The site on this bacterial DUF4262 domain-containing protein mixes oily and acidic surface. Leucines, valines and alanines lie among aspartates and glutamates on a helix and its neighboring loops, so a binder must cover nonpolar patches while accommodating the charges beside them. The binder here was a nanobody, numbered sequentially along its chain.

Target sequence: METNERIVSRKIREDLRRYGWTVLSTVYHNVAFIHTLGLHWSYQHPDFEVLGLPEALGTALLNELAQRVKNGQRVRSGDLLEDVAEDVALWVTANPLDPEGTPLLNGRLRIIWPDNDGRYPWDADCEPCSRTQLLFPDSTMPNREELEAQALSQFALPT

Starting nanobody: EVQLVESGGGLVQAGGSLRLFCAASGFTTSRYWMAWLRQAPGKRREWVALILRRDTNTYADSVKDRFTISRDNAKNTVSLQMNSLKPEDTAIYFCARLRLPDPELWGQGTQVTVSS

Here is the predicted structure of the unmutated complex.
């Protein structure tokens, strides 16, 4: 009889071999937490994560983004992705809980999705379903101004 | 005016195949995430297959390798090829247009019945 750890390990190995990434999901405080694994190794790109979507939808979204990375697209903190679905713009931010506070190759990029009226978790009247991305009522994430500043800093800093 | 109409359901013996079609009017399916869902008697509606704008597909584990979702842009249709059908695939199948996080537009559904 095969354990859950062996089943998950085989899925990870097979997906990494076949695609270069896998998508994993868990539930934390009744919020779906979905993320990629392997984009860093396979394509030198941060992995993605999304919170608060049903597993099927979040998995499909992250597979689409991973496929774009495989095809050469680069996604960075502060990006606004407007071509994933009609009338939906997705903000991208570095994981705000990263202790070092910067987008790293081995850190994850969080996808922030709007409610049906185009409102984001930082908007006062965002629908509760979209606000689950905050994890807790007091959680914070970058707002629009901070995301725009992150995008601008990508071009301003020589290294 | 915006509609989804499912067709192609029916009665089929176990091991058989069916192809479902979802015709869209009032919008272009290639600009949206589209899905098939199903509901068996007494059970909750469950996701079966998803297709995104770039034809990235995902499937429920129970139908993986037996079902294929595809899109025909010329006909503005989404289809579901169902092979190796089992009695547990018996359900009403729905086509849906998605807007995160949920389906926003549904068809009326088409019945699929798989007999042994």
């Amino acid at each position: 009889m095969e354990t859950n750890e062996r089943i998950v390990s085989r899925k990870i190995r097979e997906d990494l071999r076949r695609y270069g990434w896998t998508v994993l999901s868990t539930v934390y405080h009744n919020v779906a937490f979905i993320h990629t694994l392997g984009l860093h190794w396979s394509y030198q790109h941060p992995d993605f994560e999304v919170l608060g979507l049903p597993e099927a939808l979040g998995t499909a979204l992250l597979n689409e983004l991973a496929q774009r990375v495989k095809n050469g697209q680069r996604v960075r903190s502060g990006d606004l992705l407007e071509d994933v679905a009609e009338d939906v713009a997705l903000w991208v931010t570095a994981n705000p809980l990263d202790p070092e506070g910067t987008p790293l190759l081995n850190g994850r990029l969080r996808i922030i999705w709007p409610d049906n009226d185009g409102r984001y978790p930082w908007d006062a009247d965002c629908e509760p379903c979209s606000r689950t991305q905050l994890l807790f009522p007091d959680s914070t994430m970058p707002n629009r101004e901070e995301l725009e500043a992150q995008a601008l800093s990508q071009f301003a800093l020589p290294t | 005016e915006v509609q989804l109409v499912e067709s192609g359901g029916g009665l089929v013996q176990a091991g058989g195949s069916l192809r479902l079609f979802c015709a869209a009017s009032g919008f272009t399916t290639s600009r949206y995430w589209m899905a098939w869902l199903r509901q068996a008697p007494g059970k909750r509606r469950e996701w079966v297959a998803l297709i995104l704008r770039r034809d990235t597909n995902t499937y429920a584990d129970s139908v993986k390798d037996r079902f294929t979702i595809s899109r025909d842009n010329a006909k503005n249709t989404v289809s579901l090829q169902m092979n190796s059908l089992k009695p547990e695939d018996t359900a009403i199948y729905f086509c849906a247009r998605l807007r995160l996080p949920d389906p926003e537009l549904w068809g009326q559904g088409t019945q699929v019945t798989v007999s042994s």

All structures and outcomes were computed, not measured, with each mutant judged by how the interface of its predicted complex scored against that of the working design, the best so far.

## Mutant 1: P101F

P101F, in CDR3, was predicted to be harmful. The binder's Pro101 had rested against the target's Trp113. With phenylalanine the complex could not be modelled reliably, so the cause remained uncertain.

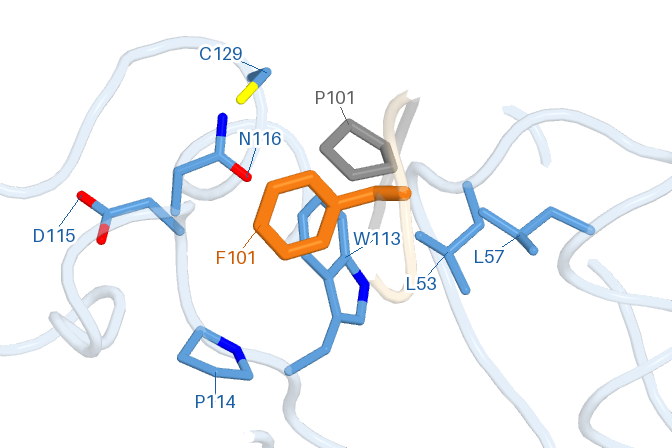
P101F near target Leu53 and Trp113, with the old side chain gray, the new one orange and target residues blue. Each close-up shows one of several predicted models, with close polar atoms joined by dashes; the text follows the consensus of the predictions, so the two can differ.

## Mutant 2: T58G+P101F

T58G+P101F ranked lower than the starting design. Thr58 in CDR2 had lain against target Ala60, and Pro101 against Trp113. Removing the threonine side chain did not rescue the phenylalanine swap, and the binder's placement was again uncertain.

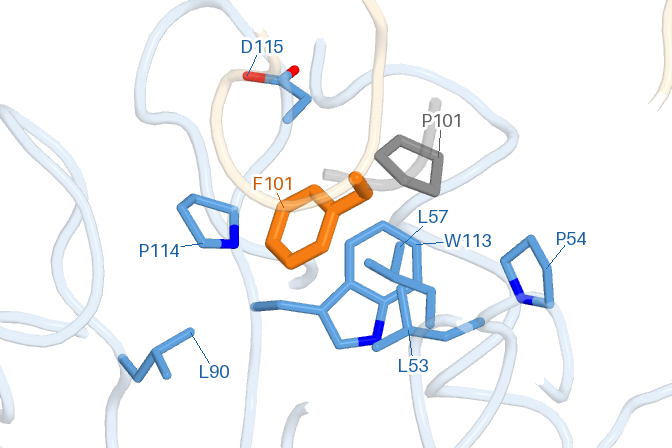
P101F with target Leu53, Leu57, Leu90 and Trp113.

## Mutant 3: W33F+T56F

Predicted affinity fell with W33F+T56F. Trp33 in CDR1 had covered target Leu61, Val84 and Ala85 and hydrogen-bonded to the Val84 backbone, while Thr56 in CDR2 had bonded to target Glu64. Phenylalanine can form neither bond, but no dependable model emerged and neither swap could be singled out.

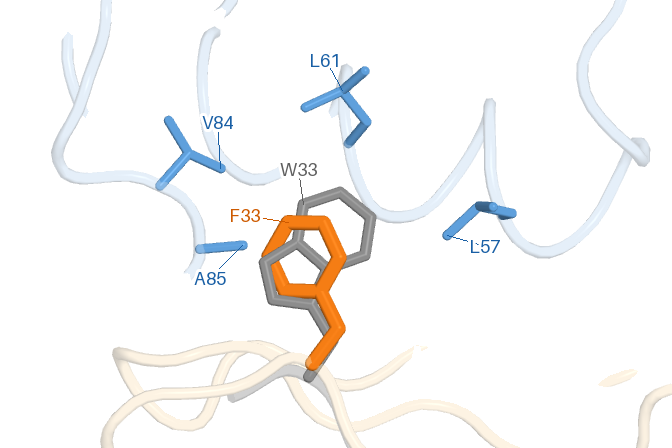
W33F with target Leu57, Leu61, Val84 and Ala85.

## Mutant 4: R54S

R54S, in CDR2, was computed to be favorable. Arg54 had formed a salt bridge with target Glu64 but also sat close to the positive charge of target Arg68. Serine kept a hydrogen bond to Glu64, so the gain probably came from removing the repulsion while retaining a polar partner. This mutant became the working design.

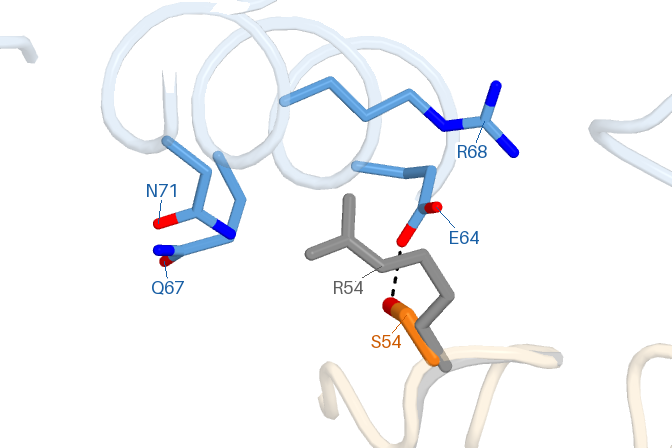
R54S with target Glu64, Gln67, Arg68 and Asn71.

## Mutant 5: L100S+D102L

The CDR3 pair L100S+D102L was far inferior by the score. Leu100 had packed against target Leu53, whereas Asp102 had only grazed Leu57. The swaps exchanged nonpolar and polar character at these positions, but the resulting model was too uncertain to explain the loss.

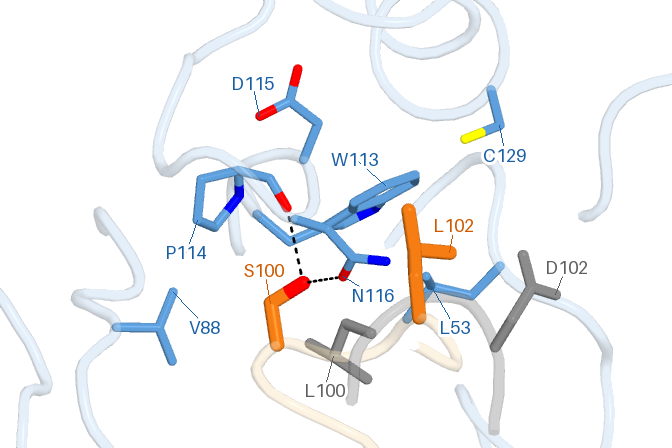
L100S+D102L with target Leu53, Val88, Trp113 and Asn116.

## Mutant 6: R53W+R99K

R53W+R99K ranked lower. In CDR2, Trp53 lay along target Asp83, Val84 and Ala85 but lacked the arginine's hydrogen bond to the Asp83 backbone. In CDR3, Lys99 preserved the bond to the target's Asn116 backbone and added contact with Val88. Losing a charged donor beside an acidic loop may have outweighed the extra packing, although the swaps were not separated.

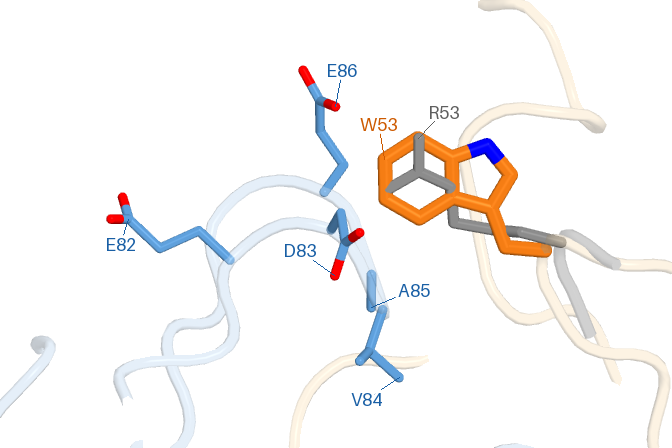
R53W beside the target loop from Glu82 to Glu86.

## Mutant 7: T56F+D102H

Predicted affinity rose sharply with T56F+D102H. Phe56 gave up the threonine's hydrogen bond to Glu64 but reached target Tyr19, Trp21 and Gln67 while staying against Asn63. His102, like the aspartate, made only glancing contact. Elsewhere, binder Trp33 gained packing on Ala60 and Glu64, while it and Ser54 lost their hydrogen bonds.

Broader aromatic packing and the removal of a negative charge near an acidic surface were both plausible causes, and neither was isolated. Both swaps were carried forward.

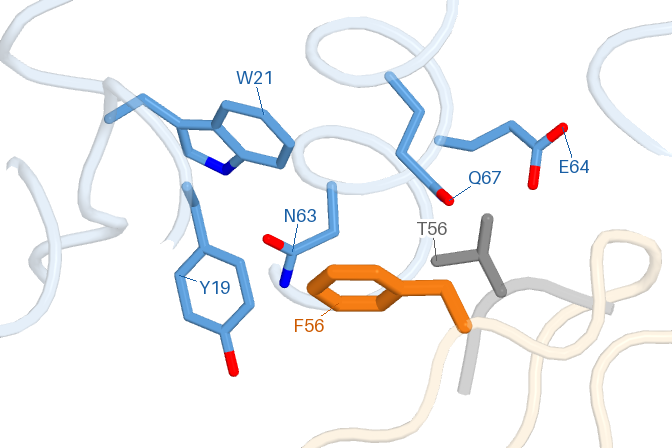
T56F with target Tyr19, Trp21, Asn63, Glu64 and Gln67.

## Mutant 8: W33N+P101W

W33N+P101W was computed to be strongly unfavorable. Trp33 had spanned target Ala60, Leu61, Glu64, Val84 and Ala85, a surface that a small, polar asparagine could hardly cover. Pro101 had fitted against Trp113, Asp115 and Asn116, where tryptophan may have been too bulky. Without a trustworthy model, either swap could have been responsible.

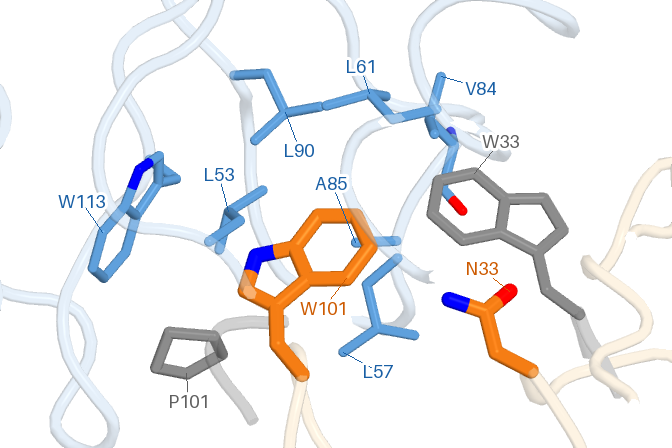
W33N+P101W with target Leu53, Leu61, Val84, Ala85 and Trp113.

## Mutant 9: L100G

L100G, in CDR3, ranked much lower. Leu100 had occupied a nonpolar patch formed by target Leu53, Leu57, Ala85, Val88 and Leu90, whereas glycine merely brushed Ala85 and Val88. The binder shifted, gaining hydrogen bonds from its Tyr32 to Asp87 and from its Trp33 to the Val84 backbone. In this setting, these apparently did not repay the lost packing.

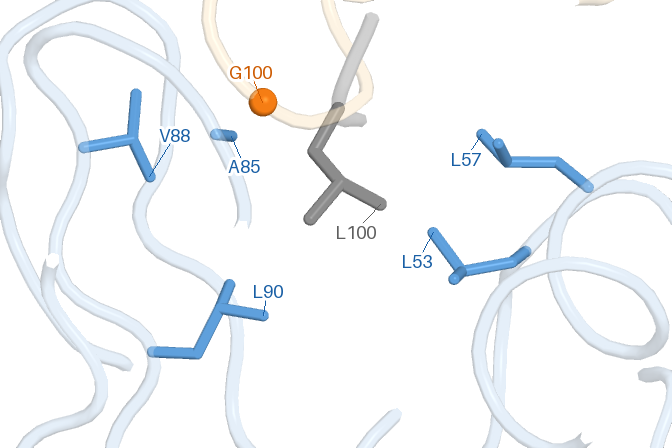
L100G with target Leu53, Leu57, Ala85, Val88 and Leu90.

## Mutant 10: P101F

P101F, now made in the working design carrying Ser54, Phe56 and His102, was predicted to be very harmful. Proline's contacts with target Trp113, Asp115 and Asn116 gave way to an unreliable model. The repeated loss suggested that this CDR3 position suited a compact ring that restrains the backbone.

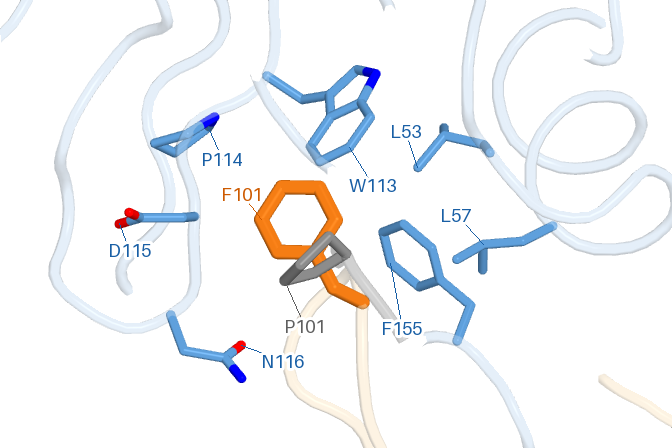
P101F with target Leu53, Trp113, Asp115 and Asn116.

## Mutant 11: T58G+L100G

T58G+L100G was superior by the score and became the working design. Thr58 had only skimmed target Thr59 and Asn63, and Gly58 sat lightly by Ala56 and Ala60. Gly100 again surrendered the leucine's packing. The binder shifted: its Trp33 regained the bond to the Val84 backbone, its Leu50 met Ala56, and framework Trp47 moved from Glu55 to Pro54.

Because L100G alone had ranked much lower, T58G made the difference in this background. Removing the threonine may have let the binder settle differently against the helix, although T58G was never tested alone.

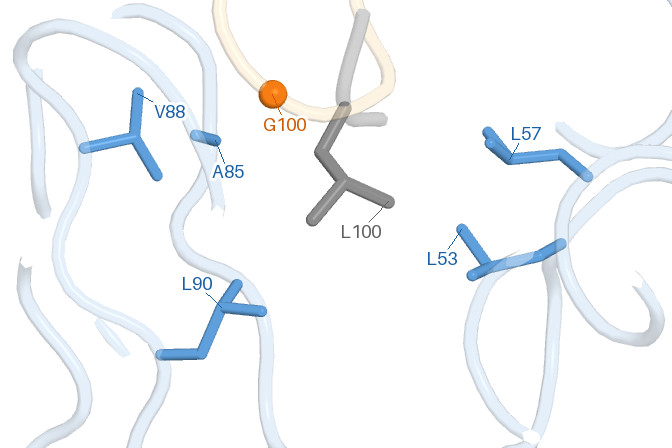
L100G with the target's Leu53, Leu57, Ala85, Val88 and Leu90.

## Mutant 12: R31N+G58P

With R31N+G58P, predicted affinity fell steeply. Arg31 in CDR1 had formed a salt bridge with target Glu86, which neutral asparagine cannot reproduce. Proline at position 58 would add bulk and stiffness beside target Ala56 and Ala60. The model was too doubtful to distinguish these explanations.

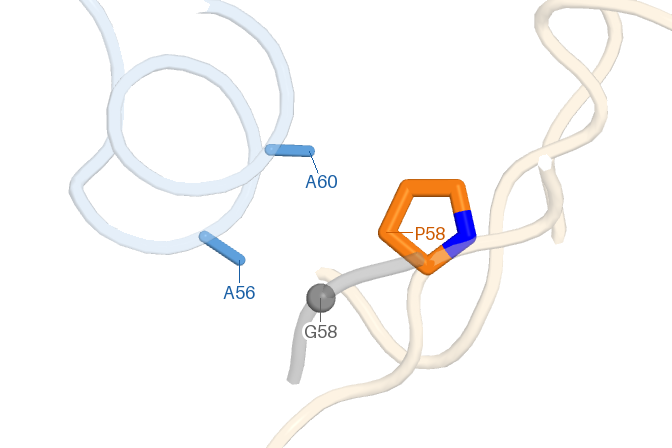
G58P with target Ala56 and Ala60.

## Mutant 13: S54T+R99F

S54T+R99F ranked far lower. Ser54 had hydrogen-bonded to target Glu64, and Arg99 to the Asn116 backbone. Threonine retains a hydroxyl, whereas phenylalanine has neither a charge nor a side-chain donor, making R99F the more suspect swap on chemical grounds. No credible placement of the binder was available to check this.

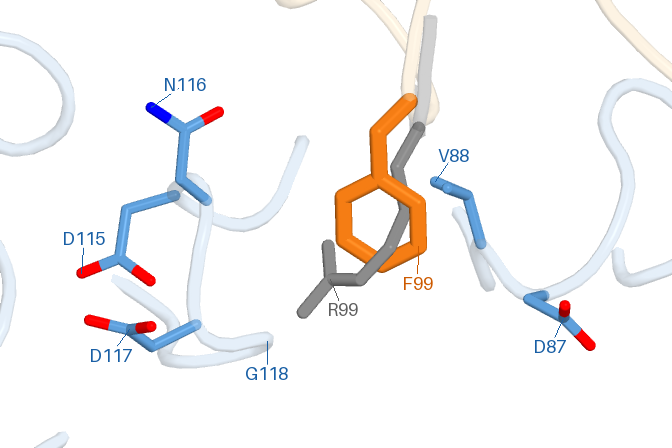
R99F with target Asp87, Val88, Asp115, Asn116 and Asp117.

## Mutant 14: R53P

R53P, in CDR2, was computed to be unfavorable. Proline kept the contact with target Ala85 but lost the arginine's salt bridge to Glu86. Binder Arg31 gained a backbone hydrogen bond to Glu86, while His102 lost its packing on Trp113. As with the earlier tryptophan, the result was consistent with a preference for a positive side chain here.

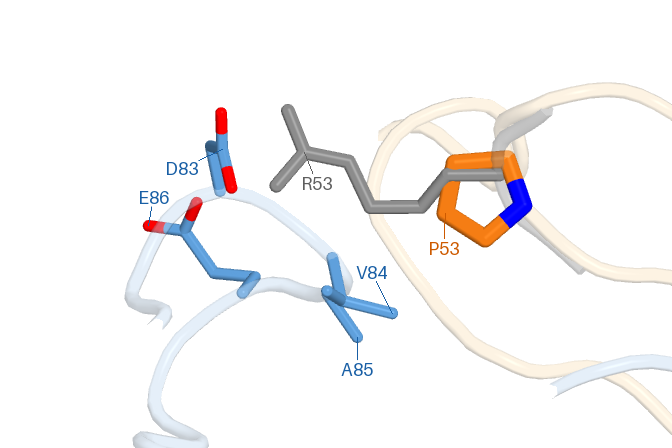
R53P with target Asp83, Val84, Ala85 and Glu86.

## Mutant 15: P101F+H102F

The CDR3 pair P101F+H102F was markedly inferior by the score. Phe101 extended beyond proline's contacts with target Leu53 and Trp113 to Leu57, Leu61, Ala85, Val88 and Leu90. However, Phe102 lost histidine's hydrogen bond to the Pro114 backbone and its packing on Trp113. Binder Arg31 and Tyr32 also let go of Glu86, although Arg53 gained bonds to the target backbone. Filling the nonpolar patch this way apparently came at too high a cost to the surrounding contacts.

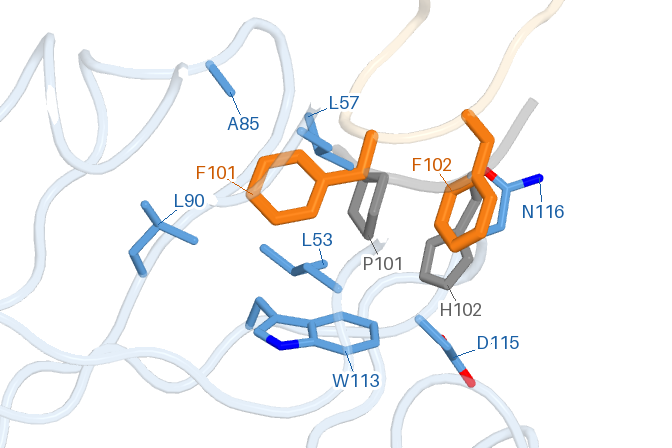
P101F+H102F with target Leu53, Leu57, Leu90, Trp113 and Asn116.

## What the predictions favored

The best design was mutant 11, carrying R54S+T56F+T58G+L100G+D102H. It ranked far higher than the start, and its interface was predicted with confidence.

Final nanobody: EVQLVESGGGLVQAGGSLRLFCAASGFTTSRYWMAWLRQAPGKRREWVALILRSDFNGYADSVKDRFTISRDNAKNTVSLQMNSLKPEDTAIYFCARLRGPHPELWGQGTQVTVSS

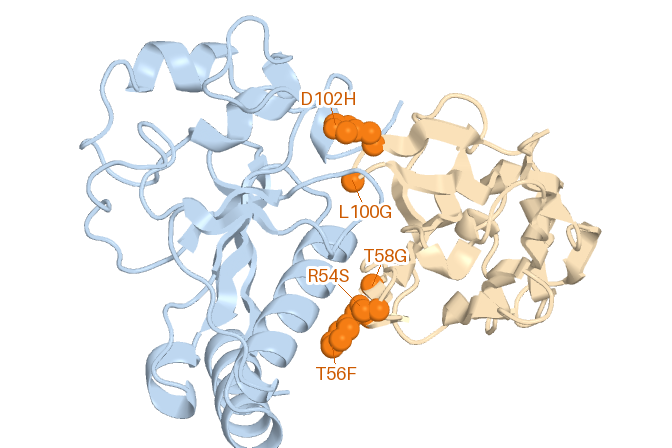
The final complex, with the target pale blue, the binder pale orange and side chains that differ from the start as orange spheres.

The predictions favored a nonpolar center with polar contacts around it. Binder Trp33 covered target Leu57, Leu61, Val84 and Ala85 and bonded to the Val84 backbone, while Trp47, Leu50, Leu52 and Phe56 lined the target from Pro54 to Gln67. At the edges, the preferred designs had positive side chains at binder positions 31 and 53 for target Glu86, a small neutral donor at 54 for Glu64, and donors at 99 and 102 for the backbone of Asn116 and Pro114. Compact Pro101 suited the surface at Leu53 and Trp113. Several of these preferences rested on paired swaps or on contacts alone.

The predictions argued against a positive charge near target Arg68, a large aromatic at binder position 101, replacing Trp33, and stripping charge from the side chains facing Glu86. Glycine at position 100 was favored only together with glycine at 58, so a vacancy over the nonpolar patch should be judged by how the whole binder settles.